# Reworking an antibody Fv against a DUF2789 domain-containing protein

Target sequence: MEQPVHPFSELFAQLGLPSDEASIRRFIAEHSPLPGDVRLEEAPFWTPAQAQLLREERIDDADWIVTIDQLNIALHTEAEDTGVSAG

Starting Fv: VH: QVQLVQSGAEVKKPGSSVKVSCKASGGTLSDYLISWVRQAPGQGLEWMGGIIPIYGTTNYAQKFQGRVTITADESTSTAYMELSSLRSEDTAVYYCARQFDAIVLRYLPPNLVRVIWGQGTTVTVSS VL: QSALTQPASVSASPGQSITISCTGTSSDMGDDNLLSWYQQHPGKAPKLLIFDVRMRPSGVSHRFSGSKSGNTASLTISGLQAEDEADYYCASLNLDNIQVFGTGTKVTVL

Folding the sequences together gives this model.
């Protein structure tokens, strides 16, 4: 990749959130999917400081754009219908 | 529901080129790893290369470096794979697949993970 | 880049368990790489069974399980059923999104 890629762990640490792999996976499971019209930084679970960081890092630091876009993809991913009957 | 629809079967002569298309319907290709995978008759799967269309970043398997070109057209949600200097051993079924990139895939909960495959395109190279 | 090594074939009777091995280099099988398993029935596109060594996507039977030790990953199919007769491929995906498939294993249900 021509630009540096920051791992999710680094982004979550900057947000003041637990940054181990299991905690990040749990965060995504808990909050996905966001409605398609909700921008990542507009999600209701951010503090104002977290939302500001996401907004500013996308604008001010090209090295973070890919990682923030990847988090956006993860949080907008819908579960597949398994075909298993829900009781 | 997202589907990948590939272009139709091709019969080619040695030395020519083939360009296979892969169009997404019901979704996008932009943010995903779009891989091209081929399978010769009776043989295994072979990764050829991939692209993440929004960034234009491509990687090719070393075996195909110099003969394969992978591109995408975001306005039509279509990826392309072009293989040049065809030989009889390039006879195969060519698949496109939409998958999550390695960073996203590592952190996705299992119930969100999927790979979507095209139906395959048969390319026959014969004199 | 060499394909990951798998046995050419494995067979067992219905209800038995089988294990398919997948061995690669340290660069292909390192902890930074994601190791997946695909199932392919004749004439069909592959289907993802396992990703990241042992994680099952929705809709995949709990009879499929995965593990990895050193440079060798394993897929285990317990309670073998007729529909499990297919070809199976491991694959590694590195941080640069370069993927390498295994040589493939044909599973026959006797």
């Amino acid at each position: 990749m021509e630009q540096p890629v920051h791992p999710f762990s680094e982004l979550f640490a900057q947000l003041g959130l637990p940054s181990d792999e299991a905690s990040i996976r749990r965060f995504i499971a808990e909050h996905s999917p966001l409605p398609g019209d909700v921008r990542l930084e507009e999600a209701p679970f951010w503090t104002p400081a977290q939302a500001q960081l996401l907004r500013e890092e996308r604008i001010d630091d090209a090295d973070w754009i890919v990682t923030i876009d990847q988090l956006n993809i993860a949080l907008h991913t819908e579960a597949e219908d398994t075909g298993v009957s829900a009781g | 529901q997202v589907q990948l629809v590939q272009s139709g079967a091709e019969v080619k002569k040695p030395g020519s080129s083939v360009k296979v298309s892969c169009k997404a319907s019901g979704g996008t290709l932009s943010d995903y790893l779009i891989s091209w995978v081929r399978q010769a008759p009776g043989q295994g799967l072979e990764w050829m290369g991939g692209i993440i269309p929004i960034y234009g970043t491509t990687n090719y398997a070393q075996k195909f470096q110099g003969r394969v070109t992978i591109t995408a057209d975001e306005s039509t949600s279509t990826a392309y794979m072009e293989l040049s200097s065809l030989r009889s051993e390039d006879t195969a079924v060519y698949y496109c697949a939409r998958q999550f990139d390695a960073i996203v895939l590592r952190y996705l909960p299992p119930n969100l993970v999927r790979v979507i495959w095209g139906q395959g395109t048969t390319v026959t190279v014969s004199s | 880049q060499s394909a990951l090594t798998q046995p050419a074939s494995v067979s067992a009777s219905p209800g038995q368990s089988i294990t398919i091995s997948c061995t690669g280099t340290s660069s292909d099988m390192g902890d930074d790489n994601l190791l997946s398993w695909y199932q392919q029935h004749p004439g069909k596109a592959p289907k993802l069974l396992i990703f990241d060594v042992r994680m099952r996507p929705s809709g995949v039977s709990h009879r499929f399980s995965g593990s990895k030790s050193g440079n060798t990953a394993s897929l285990t199919i317990s309670g073998l059923q007729a529909e499990d007769e297919a070809d199976y491929y491991c694959a590694s995906l590195n941080l640069d999104n370069i993927q390498v498939f295994g040589t493939g294993t044909k599973v026959t249900v006797l």

The starting design rested mainly on its long CDR-H3, which lay across target Phe8 and two helices, one bearing Glu21 and Arg25, the other Gln70 and Ile73. CDR-H1 and CDR-H2 met the second helix, and CDR-L2 the first.

HC and LC denote the antibody's heavy and light chains, each numbered sequentially. All structures and outcomes here were computed, and none was measured in an assay.

## 1. HC positions 31 and 107

The first mutant combined HC Asp31 to Val with HC Tyr107 to Phe. The aspartate had rested against target Ile73, and the tyrosine against target Phe8, Glu21 and Ile24. The modelled interface was essentially unchanged. Both replacements kept those partners despite a shifted pose, suggesting that neither the charge nor the hydroxyl was essential.

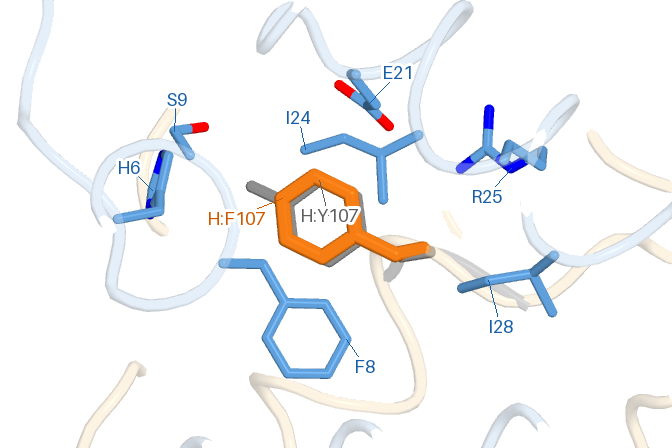
HC Tyr107 to Phe near target Phe8, Glu21 and Ile24, with the old side chain gray, the new one orange and target residues blue. Each close-up shows one of several predicted models, with close polar atoms joined by dashes; the text follows the consensus of the predictions, so the two can differ.

## 2. HC position 106

HC Arg106 to Leu replaced a residue that touched target Glu21 and made a backbone hydrogen bond to target Arg25. The modelled interface held steady. Leucine lost the Glu21 contact but kept the bond, which needs no particular side chain.

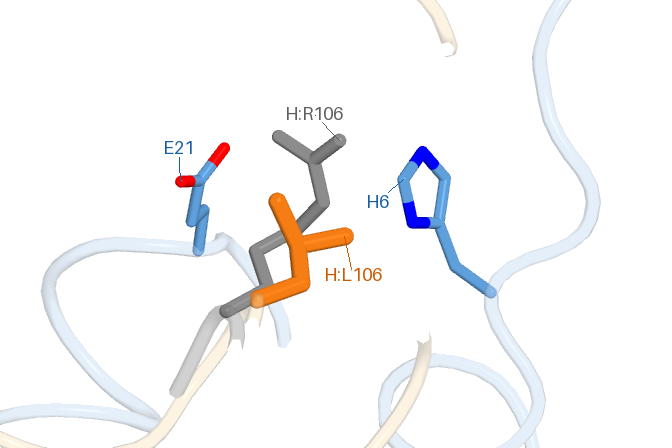
HC Arg106 to Leu, with target His6 and Glu21.

## 3. HC position 101

HC Asp101 to Glu lengthened a side chain that packed against and hydrogen-bonded to target Gln70. The modelled interface improved, making this the running best. Glutamate kept both interactions, and its extra reach may have let the loop settle: HC Val104 gained target Ile73 and HC Leu108 gained target Thr77, although HC Tyr55 lost its hydrogen bond to target Asp69.

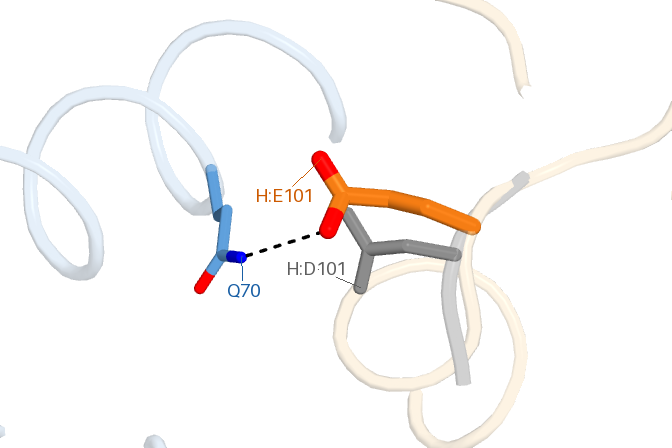
HC Asp101 to Glu, with target Gln70.

## 4. HC positions 32, 103 and 104

This mutant carried HC Tyr32 to Lys, Ile103 to Glu and Val104 to Arg. The tyrosine had no stable partner, the isoleucine touched target Phe8 and Gln70, and the valine target Gln70, Ile73 and Ala74. The modelled interface deteriorated sharply, and the antibody could not be placed reliably. Burying two charges was plausibly costly, but no substitution can be singled out.

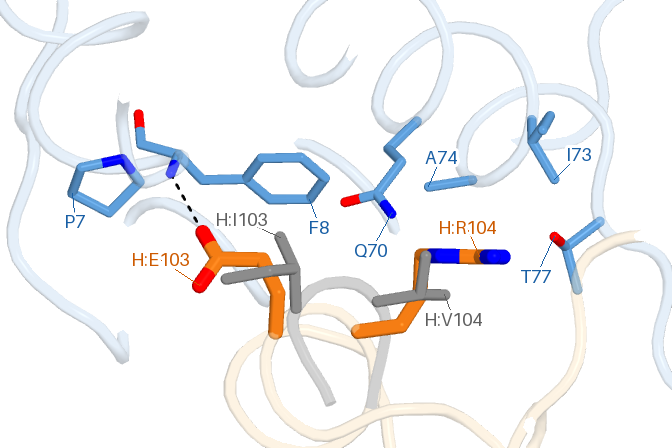
HC Val104 to Arg and Ile103 to Glu, with target Phe8, Gln70, Ile73 and Ala74.

## 5. HC positions 106 and 111

HC Arg106 to Glu came with HC Asn111 to Val. In the running best, the arginine formed a salt bridge with target Glu21, while the asparagine grazed target Ala79. A large deterioration of the modelled interface followed, leaving no dependable pose. Since leucine had been tolerated at 106, repulsion from Glu21 seems likelier than simple loss of the arginine, though the valine may have contributed.

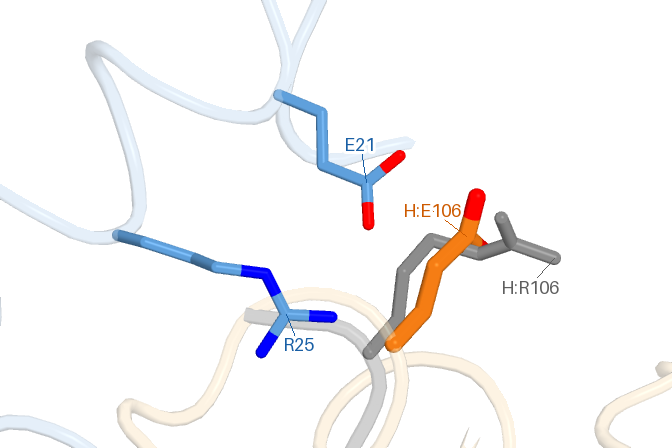
HC Arg106 to Glu, with target Glu21 and Arg25.

## 6. HC position 112

HC Leu112 to Lys put a charge where leucine had leaned on target Thr77 and Ala79. The modelled interface deteriorated severely, and no convincing arrangement emerged. These small target side chains probably suit a nonpolar cover, despite the acidic residues nearby.

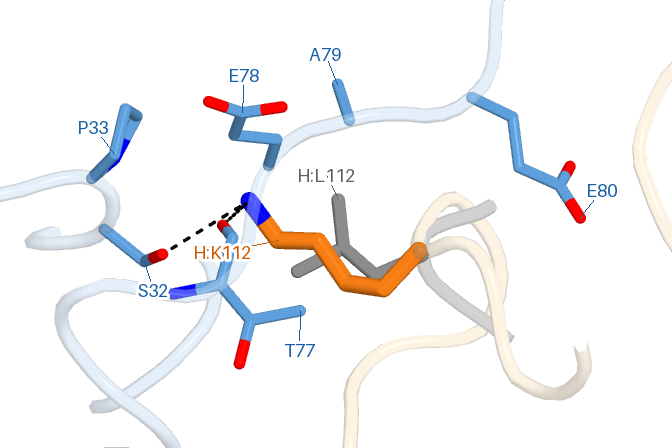
HC Leu112 to Lys, with target Thr77, Glu78, Ala79 and Glu80.

## 7. HC positions 109 and 111

HC Pro109 to Phe was paired with HC Asn111 to Asp. The proline had nestled against target Arg25, Ile28 and Ala29; the asparagine only brushed target Ala79. Together they made the modelled interface deteriorate markedly. The pose moved, phenylalanine scarcely reached Arg25, and aspartate found no partner. Losing proline's compact, rigid ring is a plausible cause, though it was not tested alone.

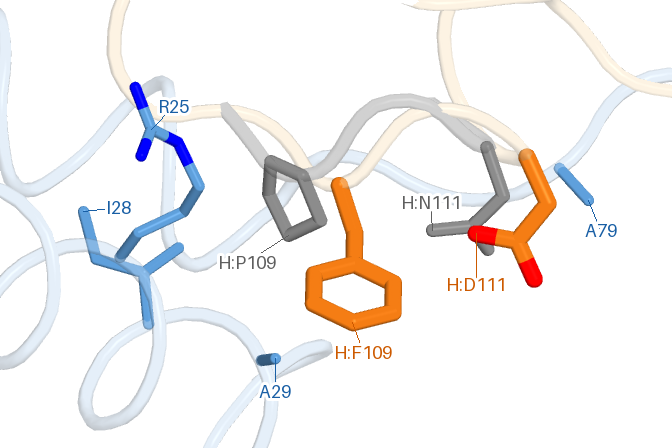
HC Pro109 to Phe and Asn111 to Asp, with target Arg25, Ile28, Ala29 and Ala79.

## 8. HC position 108

HC Leu108 to Ile altered a residue that packed against target Ala74 and Thr77 and made a backbone hydrogen bond to target Arg25. The modelled interface deteriorated greatly, with no trustworthy pose remaining. The two are equal in size, so branching closer to the backbone may have spoiled the fit or the loop's conformation.

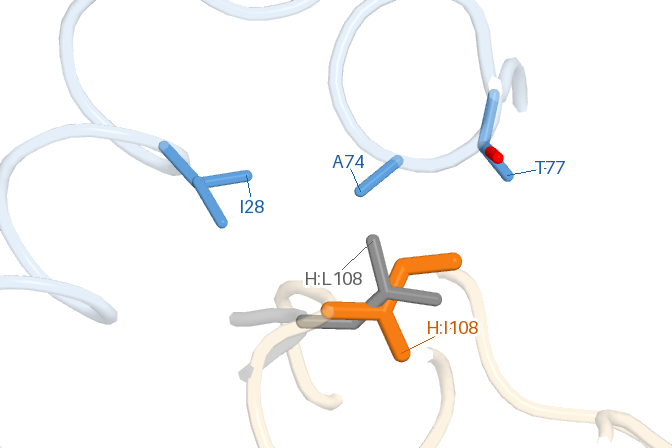
HC Leu108 to Ile, with target Ile28, Ala74 and Thr77.

## 9. HC position 103

HC Ile103 to Leu made the reverse exchange, beside target Phe8 and Gln70. Here the modelled interface deteriorated. Leucine traded both partners for target Val5, and HC Val104 and Leu108 lost packing along the helix, suggesting that the different shape unsettled its neighbours.

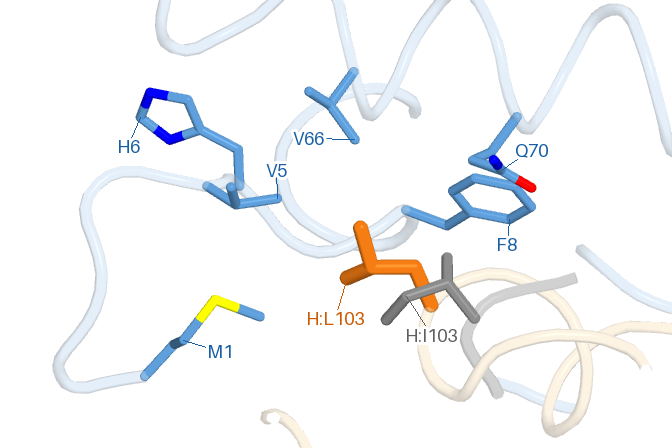
HC Ile103 to Leu, with target Val5, Phe8 and Gln70.

## 10. HC position 103

HC Ile103 to Gln set an amide between the same target residues, Phe8 and Gln70. The modelled interface improved, and the mutant became the running best. Glutamine kept both contacts, added target Pro7, and hydrogen-bonded to target Gln70 and the backbone of target His6 and Phe8. Able to both donate and accept, it apparently satisfied polar groups that isoleucine could only cover.

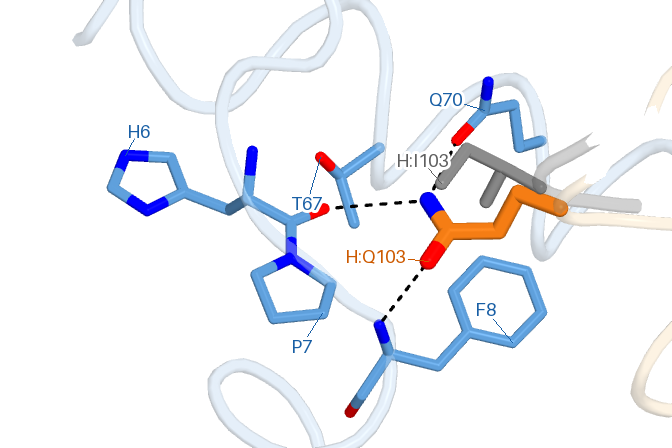
HC Ile103 to Gln, with target His6, Pro7, Phe8 and Gln70.

## 11. HC position 54

HC Ile54 to Arg changed a CDR-H2 residue with no persistent target contact. There was little change in the modelled interface. Arginine found no partner either, although HC Tyr55 regained its hydrogen bond to target Asp69.

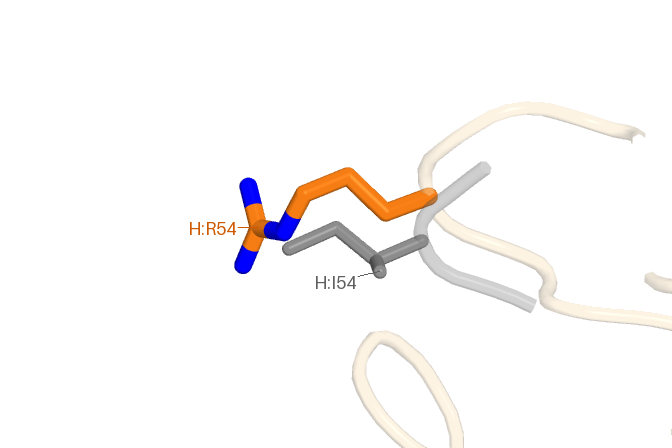
HC Ile54 to Arg, with no target residue near enough to draw.

## 12. HC positions 54 and 55

HC Ile54 to Arg returned alongside HC Tyr55 to Leu. The isoleucine had been idle, while the tyrosine lay against target Val66. With this pair the modelled interface improved, and both were carried forward. Leucine made no lasting contact, but arginine now packed against target Ile73. Removing the ring may have given it room, although leucine was never tried alone.

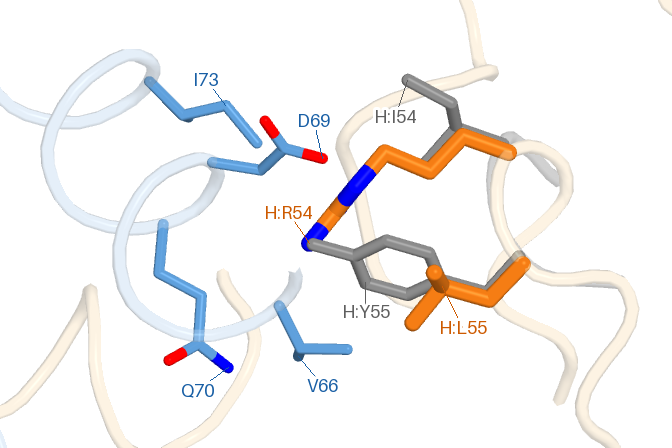
HC Tyr55 to Leu and Ile54 to Arg, with target Val66, Asp69 and Ile73.

## 13. HC positions 31, 101 and 106

Next came HC Asp31 to Phe, Glu101 to Thr and Arg106 to Tyr, at residues touching target Ile73, Gln70 and Arg25, respectively. The modelled interface deteriorated steeply. In a shifted pose, phenylalanine added target Asp69 and Gln70, and tyrosine bonded to target Glu21. Threonine kept the Gln70 hydrogen bond without the packing, and HC Arg54, Gln103 and Leu108 each lost a contact. The new interactions perhaps came at the expense of the central fit, but the cause cannot be assigned to one substitution.

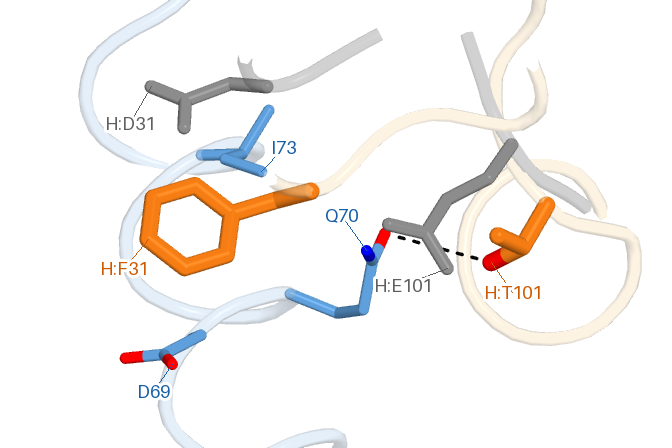
HC Asp31 to Phe and Glu101 to Thr, with target Asp69, Gln70 and Ile73.

## 14. HC position 105

HC Leu105 to Gln affected a CDR-H3 residue that did not consistently touch the target. The modelled interface stayed much the same, so the substitution was not kept. Glutamine was equally unengaged, as expected if this position faces away.

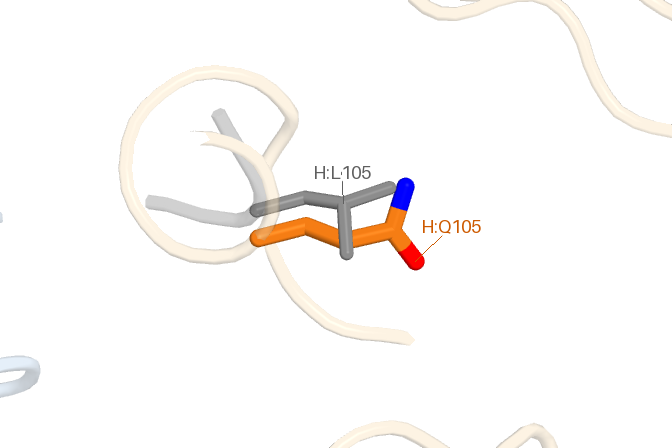
HC Leu105 to Gln, with no target residue close enough to show.

## 15. HC positions 32 and 105, LC position 95

HC Tyr32 to Arg, HC Leu105 to Gln and LC Leu95 to Ile changed three residues without stable target contacts. The modelled interface improved, and all three entered the running best. LC Ile95 packed against target Val5 and Pro7, HC Arg32 just reached target Glu80, and HC Arg54 gained a salt bridge with target Asp69. HC Gln105, neutral alone, still touched nothing. The other two substitutions are thus likelier contributors, though their effects were not separated.

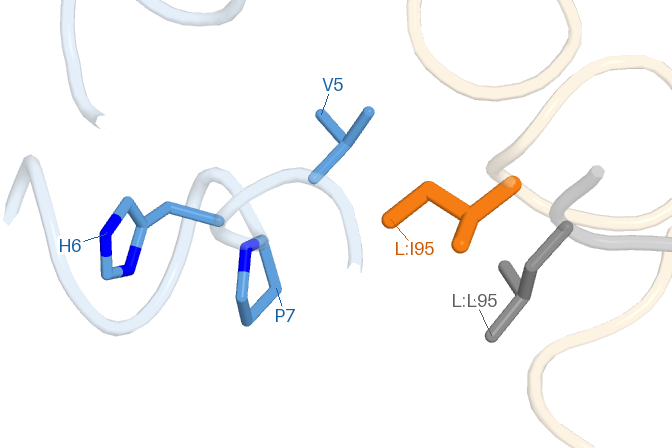
LC Leu95 to Ile, with target Val5, His6 and Pro7.

## 16. HC position 103

HC Gln103 to Met replaced the amide that bonded to target Gln70 and the backbone of target His6 and Phe8. The modelled interface deteriorated. Methionine packed against target Pro7, Phe8 and Gln70 but made none of those bonds, and LC Ile95 lost both its contacts. Glutamine's advantage therefore probably lay in polarity more than length.

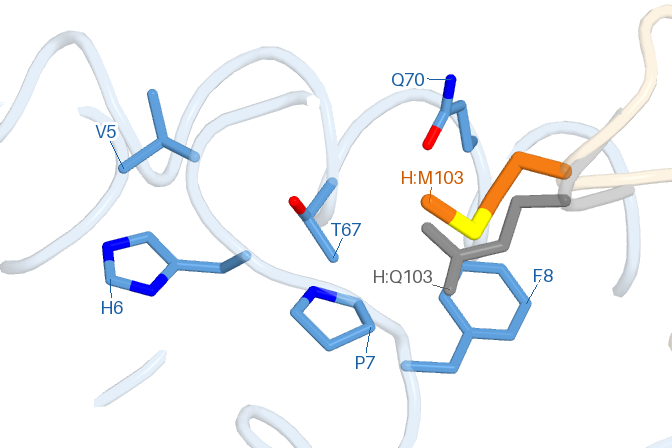
HC Gln103 to Met, with target His6, Pro7, Phe8 and Gln70.

## 17. HC position 31

HC Asp31 to Asn removed the charge from a residue resting on target Ile73. The modelled interface neither improved nor deteriorated appreciably. Asparagine kept the contact, suggesting that charge mattered little here.

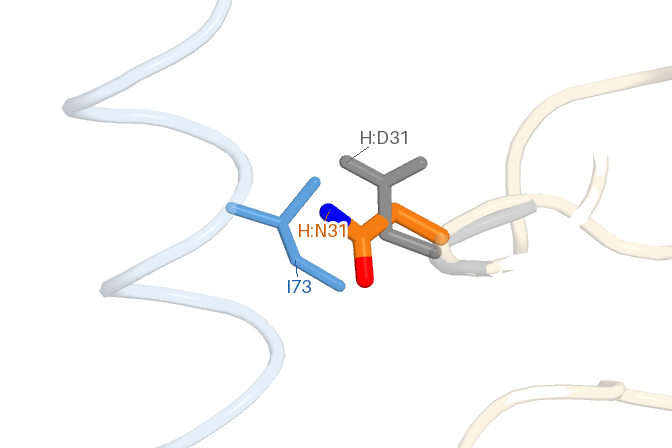
HC Asp31 to Asn, with target Ile73.

## The final design

The best design was mutant 15, whose modelled interface was confidently predicted and greatly improved over the start. It carried HC Arg32, Arg54, Leu55, Glu101, Gln103 and Gln105, with LC Ile95.

Final Fv: VH: QVQLVQSGAEVKKPGSSVKVSCKASGGTLSDRLISWVRQAPGQGLEWMGGIIPRLGTTNYAQKFQGRVTITADESTSTAYMELSSLRSEDTAVYYCARQFEAQVQRYLPPNLVRVIWGQGTTVTVSS VL: QSALTQPASVSASPGQSITISCTGTSSDMGDDNLLSWYQQHPGKAPKLLIFDVRMRPSGVSHRFSGSKSGNTASLTISGLQAEDEADYYCASLNIDNIQVFGTGTKVTVL

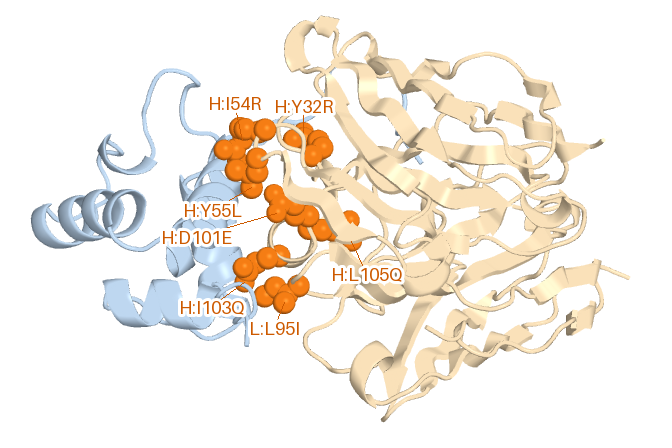
The final complex, with the target pale blue, the binder pale orange and side chains that differ from the start as orange spheres.

## What this target wants from a binder

The predictions favor a CDR-H3 with a polar anchor and closely fitted nonpolar packing. The anchor is glutamine at HC 103, bonding to target Gln70 and the backbone of target His6 and Phe8, supported by glutamate at HC 101. Leucines at HC 108 and 112 cover target Ala74, Thr77 and Ala79. The best models also kept HC Val104, HC Pro109 and an aromatic ring at HC 107, though these were varied only in combinations.

At the edges, the favored design set HC Arg54 against target Asp69, with leucine at HC 55, and LC Ile95 against target Val5 and Pro7. HC 105 accepted glutamine, and HC 31 accepted small side chains.

The predictions argue against isoleucine at HC 108, lysine at HC 112, and leucine or methionine at HC 103. More tentatively, they disfavor charges at HC 103 and 104, bulk at HC 109, and an acid at HC 106 facing target Glu21.